# Side-chain replacements in a nanobody directed at holo-[acyl-carrier-protein] synthase

The target is a bacterial holo-[acyl-carrier-protein] synthase, the enzyme that attaches phosphopantetheine to acyl carrier protein. The site is largely helical and combines several arginines with a group of aromatic and aliphatic side chains.

Target sequence: MIVGLGIDLAEVPRIRASMERYGERFLARIYTEAERRYCATKRYPEQNLAARFAAKEAAAKALGTGISRGVGWQDLEVQRTPGRPPQMVLHGRARVLADALGVARISLSVTHTDAYATAVVIFEGMAP

Starting nanobody sequence: QVQLVESGGGLVQAGDSLRLSCAASGLDYGSTEIGWFRQAPGREREFVASILNATTTFYGTDSVKGRFAISRDNAKNTMYLQMNSLKPEDTAVYYCAADLLTTIPLEFQYWGQGTQVTVSS

The predicted pose of the binder on its target:
Amino acid sequence: MIVGLGIDLAEVPRIRASMERYGERFLARIYTEAERRYCATKRYPEQNLAARFAAKEAAAKALGTGISRGVGWQDLEVQRTPGRPPQMVLHGRARVLADALGVARISLSVTHTDAYATAVVIFEGMAP
Amino acid sequence: QVQLVESGGGLVQAGDSLRLSCAASGLDYGSTEIGWFRQAPGREREFVASILNATTTFYGTDSVKGRFAISRDNAKNTMYLQMNSLKPEDTAVYYCAADLLTTIPLEFQYWGQGTQVTVSS
């Protein structure tokens, strides 16, 4: 049973502009150290950062809170093992809320171009 | 309503230390990025330091980074700036500022009224 669904579209140039304007403070607010380290290894770091930004927004929408009510950006972590699809991992308040909703499985899909990144997050509960 | 109140400013001599405090009401520092800005006469306000969480801090220049240390006590909703080895060029009004973690623009939304720090040679 689907208990939450979220989608988001992020503009890569806006991510680039935020990095230029705020520097390290922008990255440290939004992304975990692991996410920053992973994206820094990629040929197109800004596209990968935009994809993770979209994933975090999508996950927050699936929770029903947005980035608010104690849910922070870094509570919505995208983890990636090379050769495997990305996974959404919830921490802190986001994990507490997901558990309260009965979330048993989280599905994440992302794609990006040089201009856009989009992500979909689905929360599924256990069928009775 | 949100209020940020600075304290600890004053007149000191070069080489001295000062500890600035910023207390908040109506706002939880555990859910914000908090920091210090300063403005010397005739100059633009400049970023001094901020603290995002227990392990993540930022400093505006290398000279500040080596002499100043930012910290916070979330239980007391209070932030501190320890300023060591003060120099005359550190003379400014120091402002406490806070920003909620919910927006992309990292513009600080809440500001104190400032505390004067004067460092004589």

Numbering is sequential along each chain, not by an antibody scheme. All structures are computed, and each effect comes from comparing predicted interfaces rather than from measurement.

Initially, the nanobody's Glu33 in CDR1 forms salt bridges with target Arg25 and Arg29, while Leu52 and Phe58 in CDR2 rest near target Ala28. CDR3 supplies the remaining contacts. Each design modifies the incumbent, the best sequence so far, and is compared with it.

## 1. Leucine 52 to arginine, leucine 101 to glutamate

Changing leucine 52 to arginine and leucine 101 to glutamate is predicted to be strongly deleterious. The leucines lie against target Ala28 and Arg29, respectively, whereas the variant has no reliable pose. Arg52 may be repelled by this basic surface, but the two effects cannot be separated.

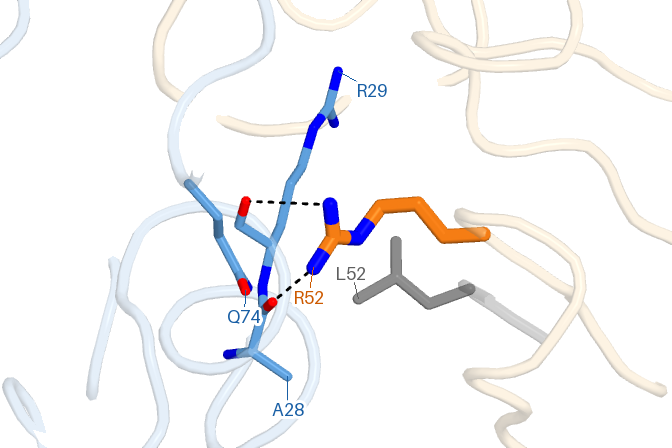
Leucine 52 to arginine, with the old side chain gray, the new one orange, and target Ala28, Arg29 and Gln74 blue. Here and below, any dashes link polar atoms that lie close in one sampled model; some don't hold up in repeat predictions, and the text doesn't count them.

## 2. Glutamate 107 to aspartate

Shortening glutamate 107 to aspartate in CDR3 raises predicted affinity, and this design becomes the incumbent. Aspartate keeps the salt bridge to target Arg21 and the hydrogen bond to Tyr22, and now also packs against that tyrosine. The shorter acid may fit more snugly while offering the same charge.

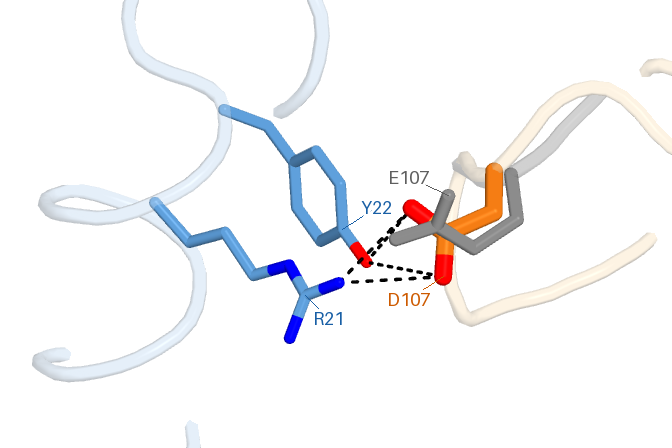
Glutamate 107 to aspartate, beside target Arg21 and Tyr22.

## 3. Leucine 52 to phenylalanine

The replacement of leucine 52 to phenylalanine scores far below the incumbent. Leucine meets target Ala28, but with phenylalanine the nanobody cannot be placed with confidence. A rigid ring may be too bulky so close to the helix.

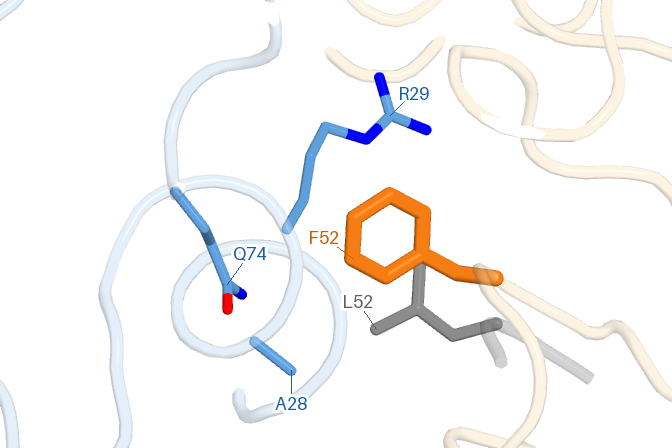
Leucine 52 to phenylalanine, near target Ala28, Arg29 and Gln74.

## 4. Aspartate 107 to asparagine

On changing aspartate 107 to asparagine, predicted affinity falls sharply. The acid engages target Arg21 and Tyr22, while the amide yields no dependable complex. Since the two are almost the same size, loss of the negative charge is the likely cause.

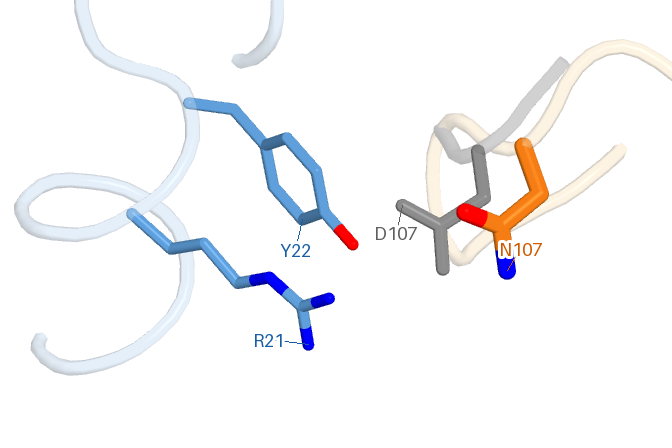
Aspartate 107 to asparagine, with target Arg21 and Tyr22.

## 5. Aspartate 99 to lysine, leucine 101 to phenylalanine

Together, aspartate 99 to lysine and leucine 101 to phenylalanine in CDR3 rank far lower. In the incumbent, Asp99 forms a salt bridge with target Arg29, and Leu101 only grazes Arg29 and Trp73. The variant's pose is uncertain. Charge reversal beside an arginine is a plausible cause, although the phenylalanine may contribute.

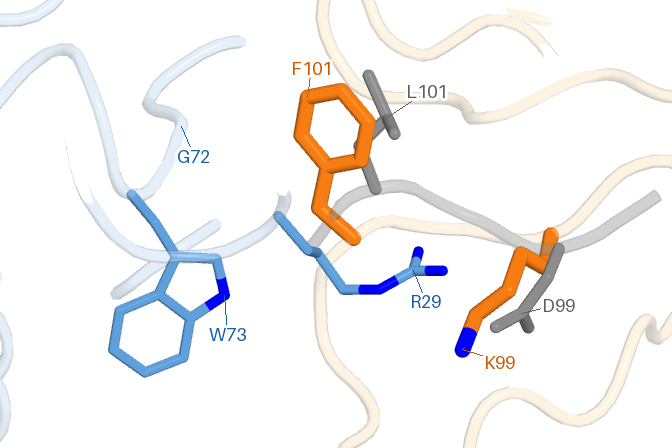
Aspartate 99 to lysine and leucine 101 to phenylalanine, with target Arg29, Gly72 and Trp73.

## 6. Leucine 101 to methionine

Changing leucine 101 to methionine is expected to give a weaker binder. Where leucine makes only glancing contact, Met101 gains a backbone hydrogen bond to target Trp73. However, binder Thr102 loses its own backbone bond to Trp73, and Ile104 loses its packing against target Ile30 and Trp73. This suggests a loop shift that costs more than it gains.

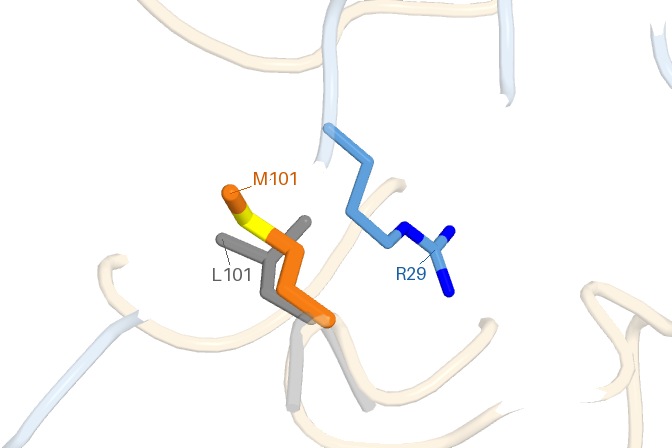
Leucine 101 to methionine, next to target Arg29.

## 7. Aspartate 99 to proline

Converting aspartate 99 to proline is predicted to be highly deleterious. The acid that pairs with target Arg29 is gone, and no trustworthy pose emerges. Proline also restricts the backbone, so either charge or loop shape could be responsible.

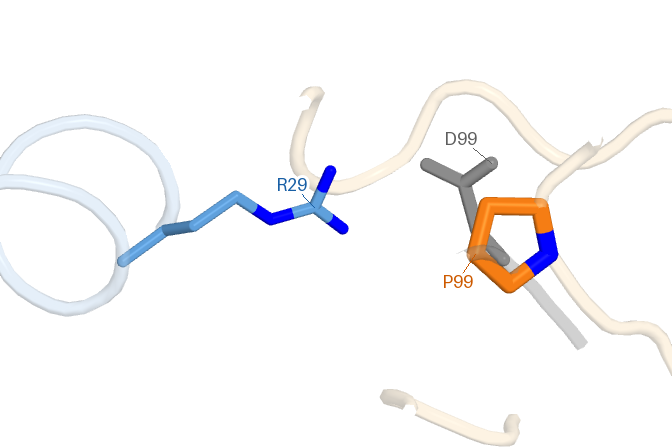
Aspartate 99 to proline, overlaid on the earlier design's pose beside target Arg29.

## 8. Phenylalanine 58 to leucine

The design changing phenylalanine 58 to leucine in CDR2 ranks much lower. Both side chains lie against target Glu24 and Arg25, so the contacts do not explain the drop. A flat ring may cover the aliphatic parts of those residues more fully.

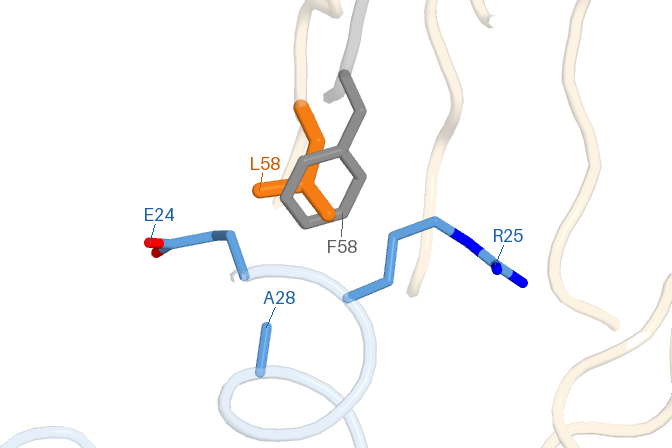
Phenylalanine 58 to leucine, with target Glu24, Arg25 and Ala28.

## 9. Serine 31 to tyrosine, threonine 32 to tyrosine

Combining serine 31 to tyrosine with threonine 32 to tyrosine in CDR1 is predicted to be beneficial, and both are carried forward. Neither position touches the target consistently, before or after, so direct contacts offer no explanation. The rings might support neighbouring loops, but neither can be credited alone.

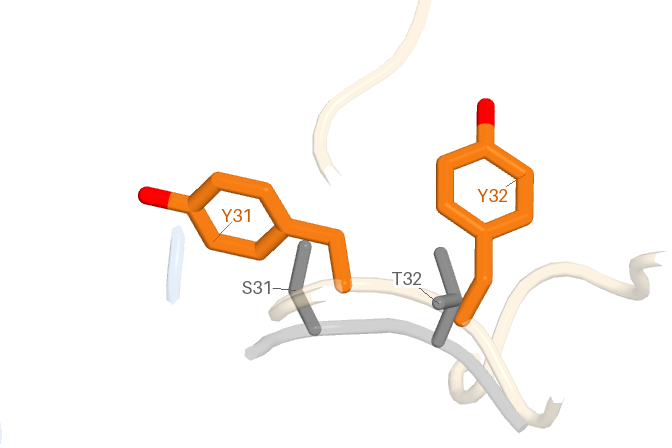
Serine 31 to tyrosine and threonine 32 to tyrosine, with no target residue close enough to draw.

## 10. Aspartate 107 to methionine

With the change of aspartate 107 to methionine, predicted affinity falls steeply. The interactions with target Arg21 and Tyr22 disappear, and methionine finds no steady partner. Binder Leu106 also loses its backbone hydrogen bond to target Arg25, suggesting that the acid anchors this stretch of CDR3.

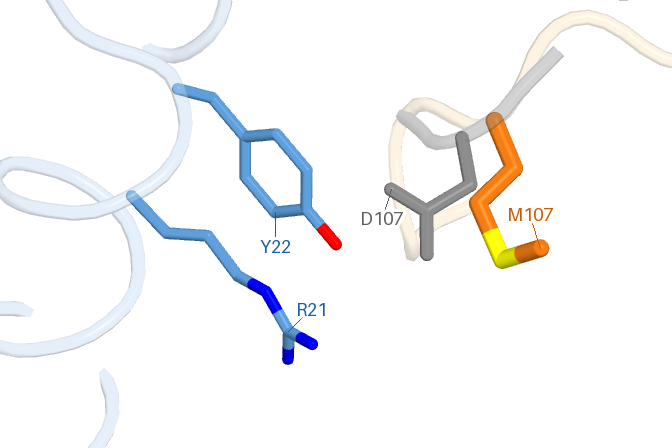
Aspartate 107 to methionine, near target Arg21 and Tyr22.

## 11. Leucine 100 to arginine

Switching leucine 100 to arginine in CDR3 is predicted to be neutral, and the incumbent stays. Both residues hydrogen-bond to target Arg29 through the backbone, which probably leaves the side chain free to vary.

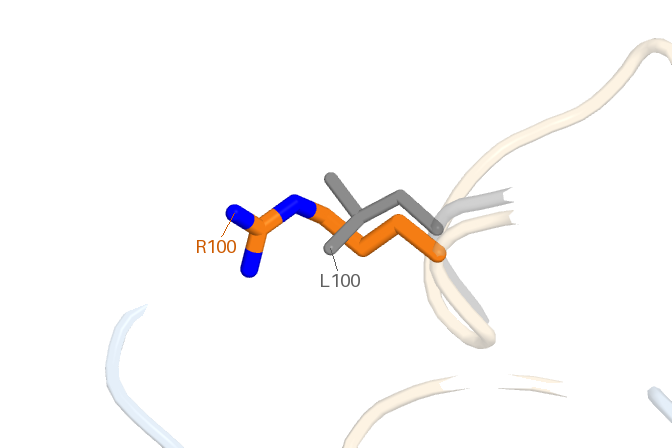
Leucine 100 to arginine, with no target residue near enough to show.

## 12. Isoleucine 104 to valine, aspartate 107 to methionine

Pairing isoleucine 104 to valine with aspartate 107 to methionine scores far below the incumbent. Ile104 in CDR3 reaches target Phe26, Ile30, Phe53 and Trp73, whereas the smaller valine keeps only the last two. Met107 merely brushes target Tyr22, and the backbone bond from binder Leu106 to target Arg25 is again lost. Because Met107 alone is strongly deleterious, the cost of valine is unknown.

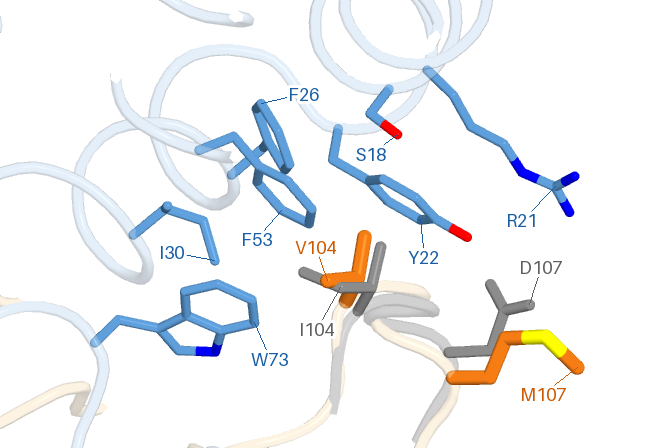
Isoleucine 104 to valine and aspartate 107 to methionine, among target residues including Arg21, Tyr22, Phe53 and Trp73.

## 13. Phenylalanine 58 to tyrosine

Changing phenylalanine 58 to tyrosine is expected to produce a much weaker binder. Packing against target Glu24, Arg25 and Ala28 persists, leaving the result unexplained by contacts. Taken with the leucine design, it suggests that this position needs a ring but accommodates a hydroxyl poorly.

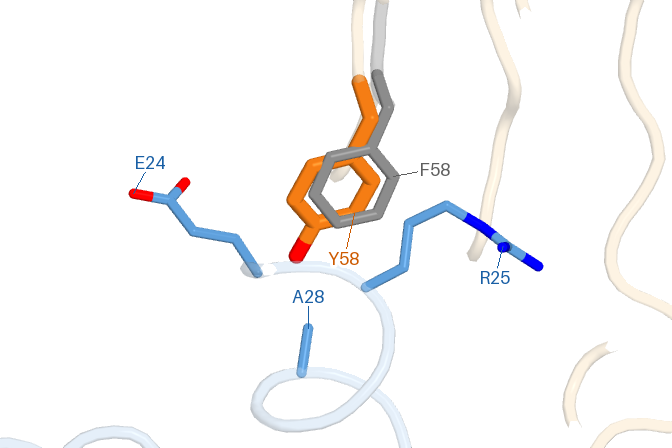
Phenylalanine 58 to tyrosine, beside target Glu24, Arg25 and Ala28.

## 14. Leucine 100 to aspartate

The design changing leucine 100 to aspartate ranks about level with the incumbent, so leucine is retained. The backbone hydrogen bond to target Arg29 survives again. Nonpolar, basic and acidic residues fare alike here, consistent with a side chain directed away from the target.

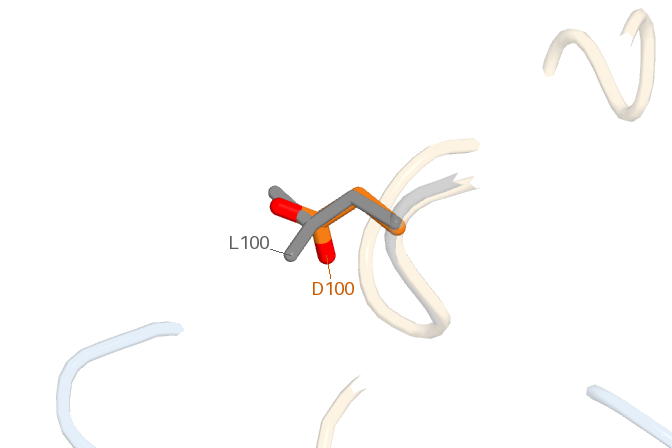
Leucine 100 to aspartate, with no target residue within drawing range.

## 15. Proline 105 to asparagine

Changing proline 105 to asparagine in CDR3 scores above the incumbent and is adopted. Proline scarcely meets target Tyr22 and Arg29, whereas asparagine hydrogen-bonds to Tyr22. Binder Thr103 gains a hydrogen bond to target Arg29, although Ile104 no longer contacts target Ile30. The new polar interactions, perhaps helped by a freer backbone, appear to outweigh that loss.

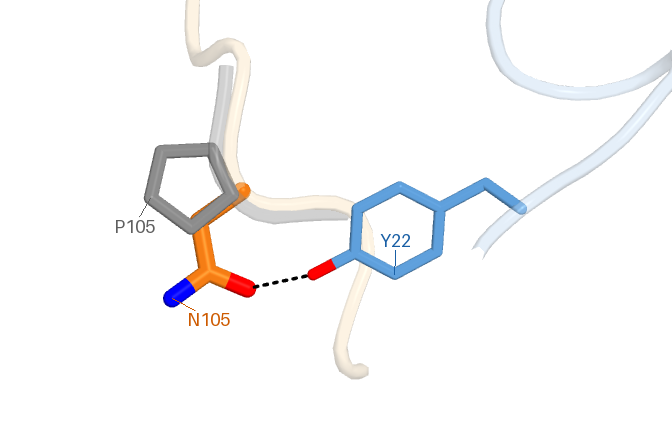
Proline 105 to asparagine, next to target Tyr22.

## The resulting design and the target's preferences

Design 15 is the best overall, ranking far above the starting nanobody with a confidently predicted interface. It carries serine 31 to tyrosine, threonine 32 to tyrosine, proline 105 to asparagine and glutamate 107 to aspartate.

Final nanobody sequence: QVQLVESGGGLVQAGDSLRLSCAASGLDYGYYEIGWFRQAPGREREFVASILNATTTFYGTDSVKGRFAISRDNAKNTMYLQMNSLKPEDTAVYYCAADLLTTINLDFQYWGQGTQVTVSS

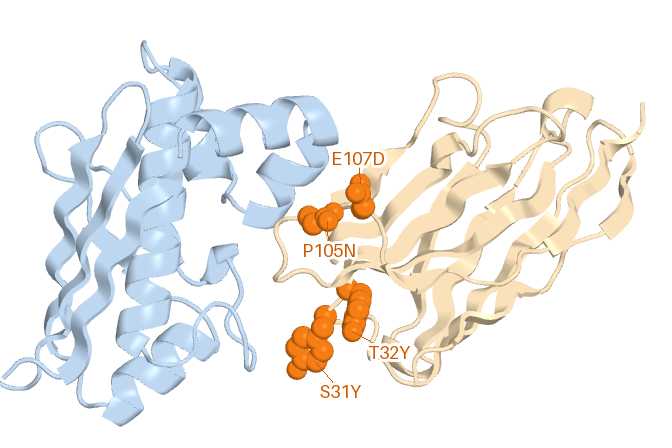
The whole final complex, with the target pale blue, the binder pale orange, and side chains that differ from the start as orange spheres.

The predictions favor a binder that meets the target's arginines with acids: Asp107 for Arg21, Asp99 for Arg29, and Glu33, which is never varied, for Arg25 and Arg29. Nonpolar packing comes from binder Ile104 against target Phe53 and Trp73, and from Leu52, Phe58 and Leu106 along the helix bearing Arg25. A hydrogen-bonding asparagine at binder position 105 suits target Tyr22, and the CDR1 tyrosines are favored as a pair. Position 100 acts through its backbone and tolerates either charge.

The predictions disfavor removing the acid at binder position 99 or 107, enlarging Leu52, placing methionine at 101, and exchanging Phe58 even for residues as similar as leucine or tyrosine.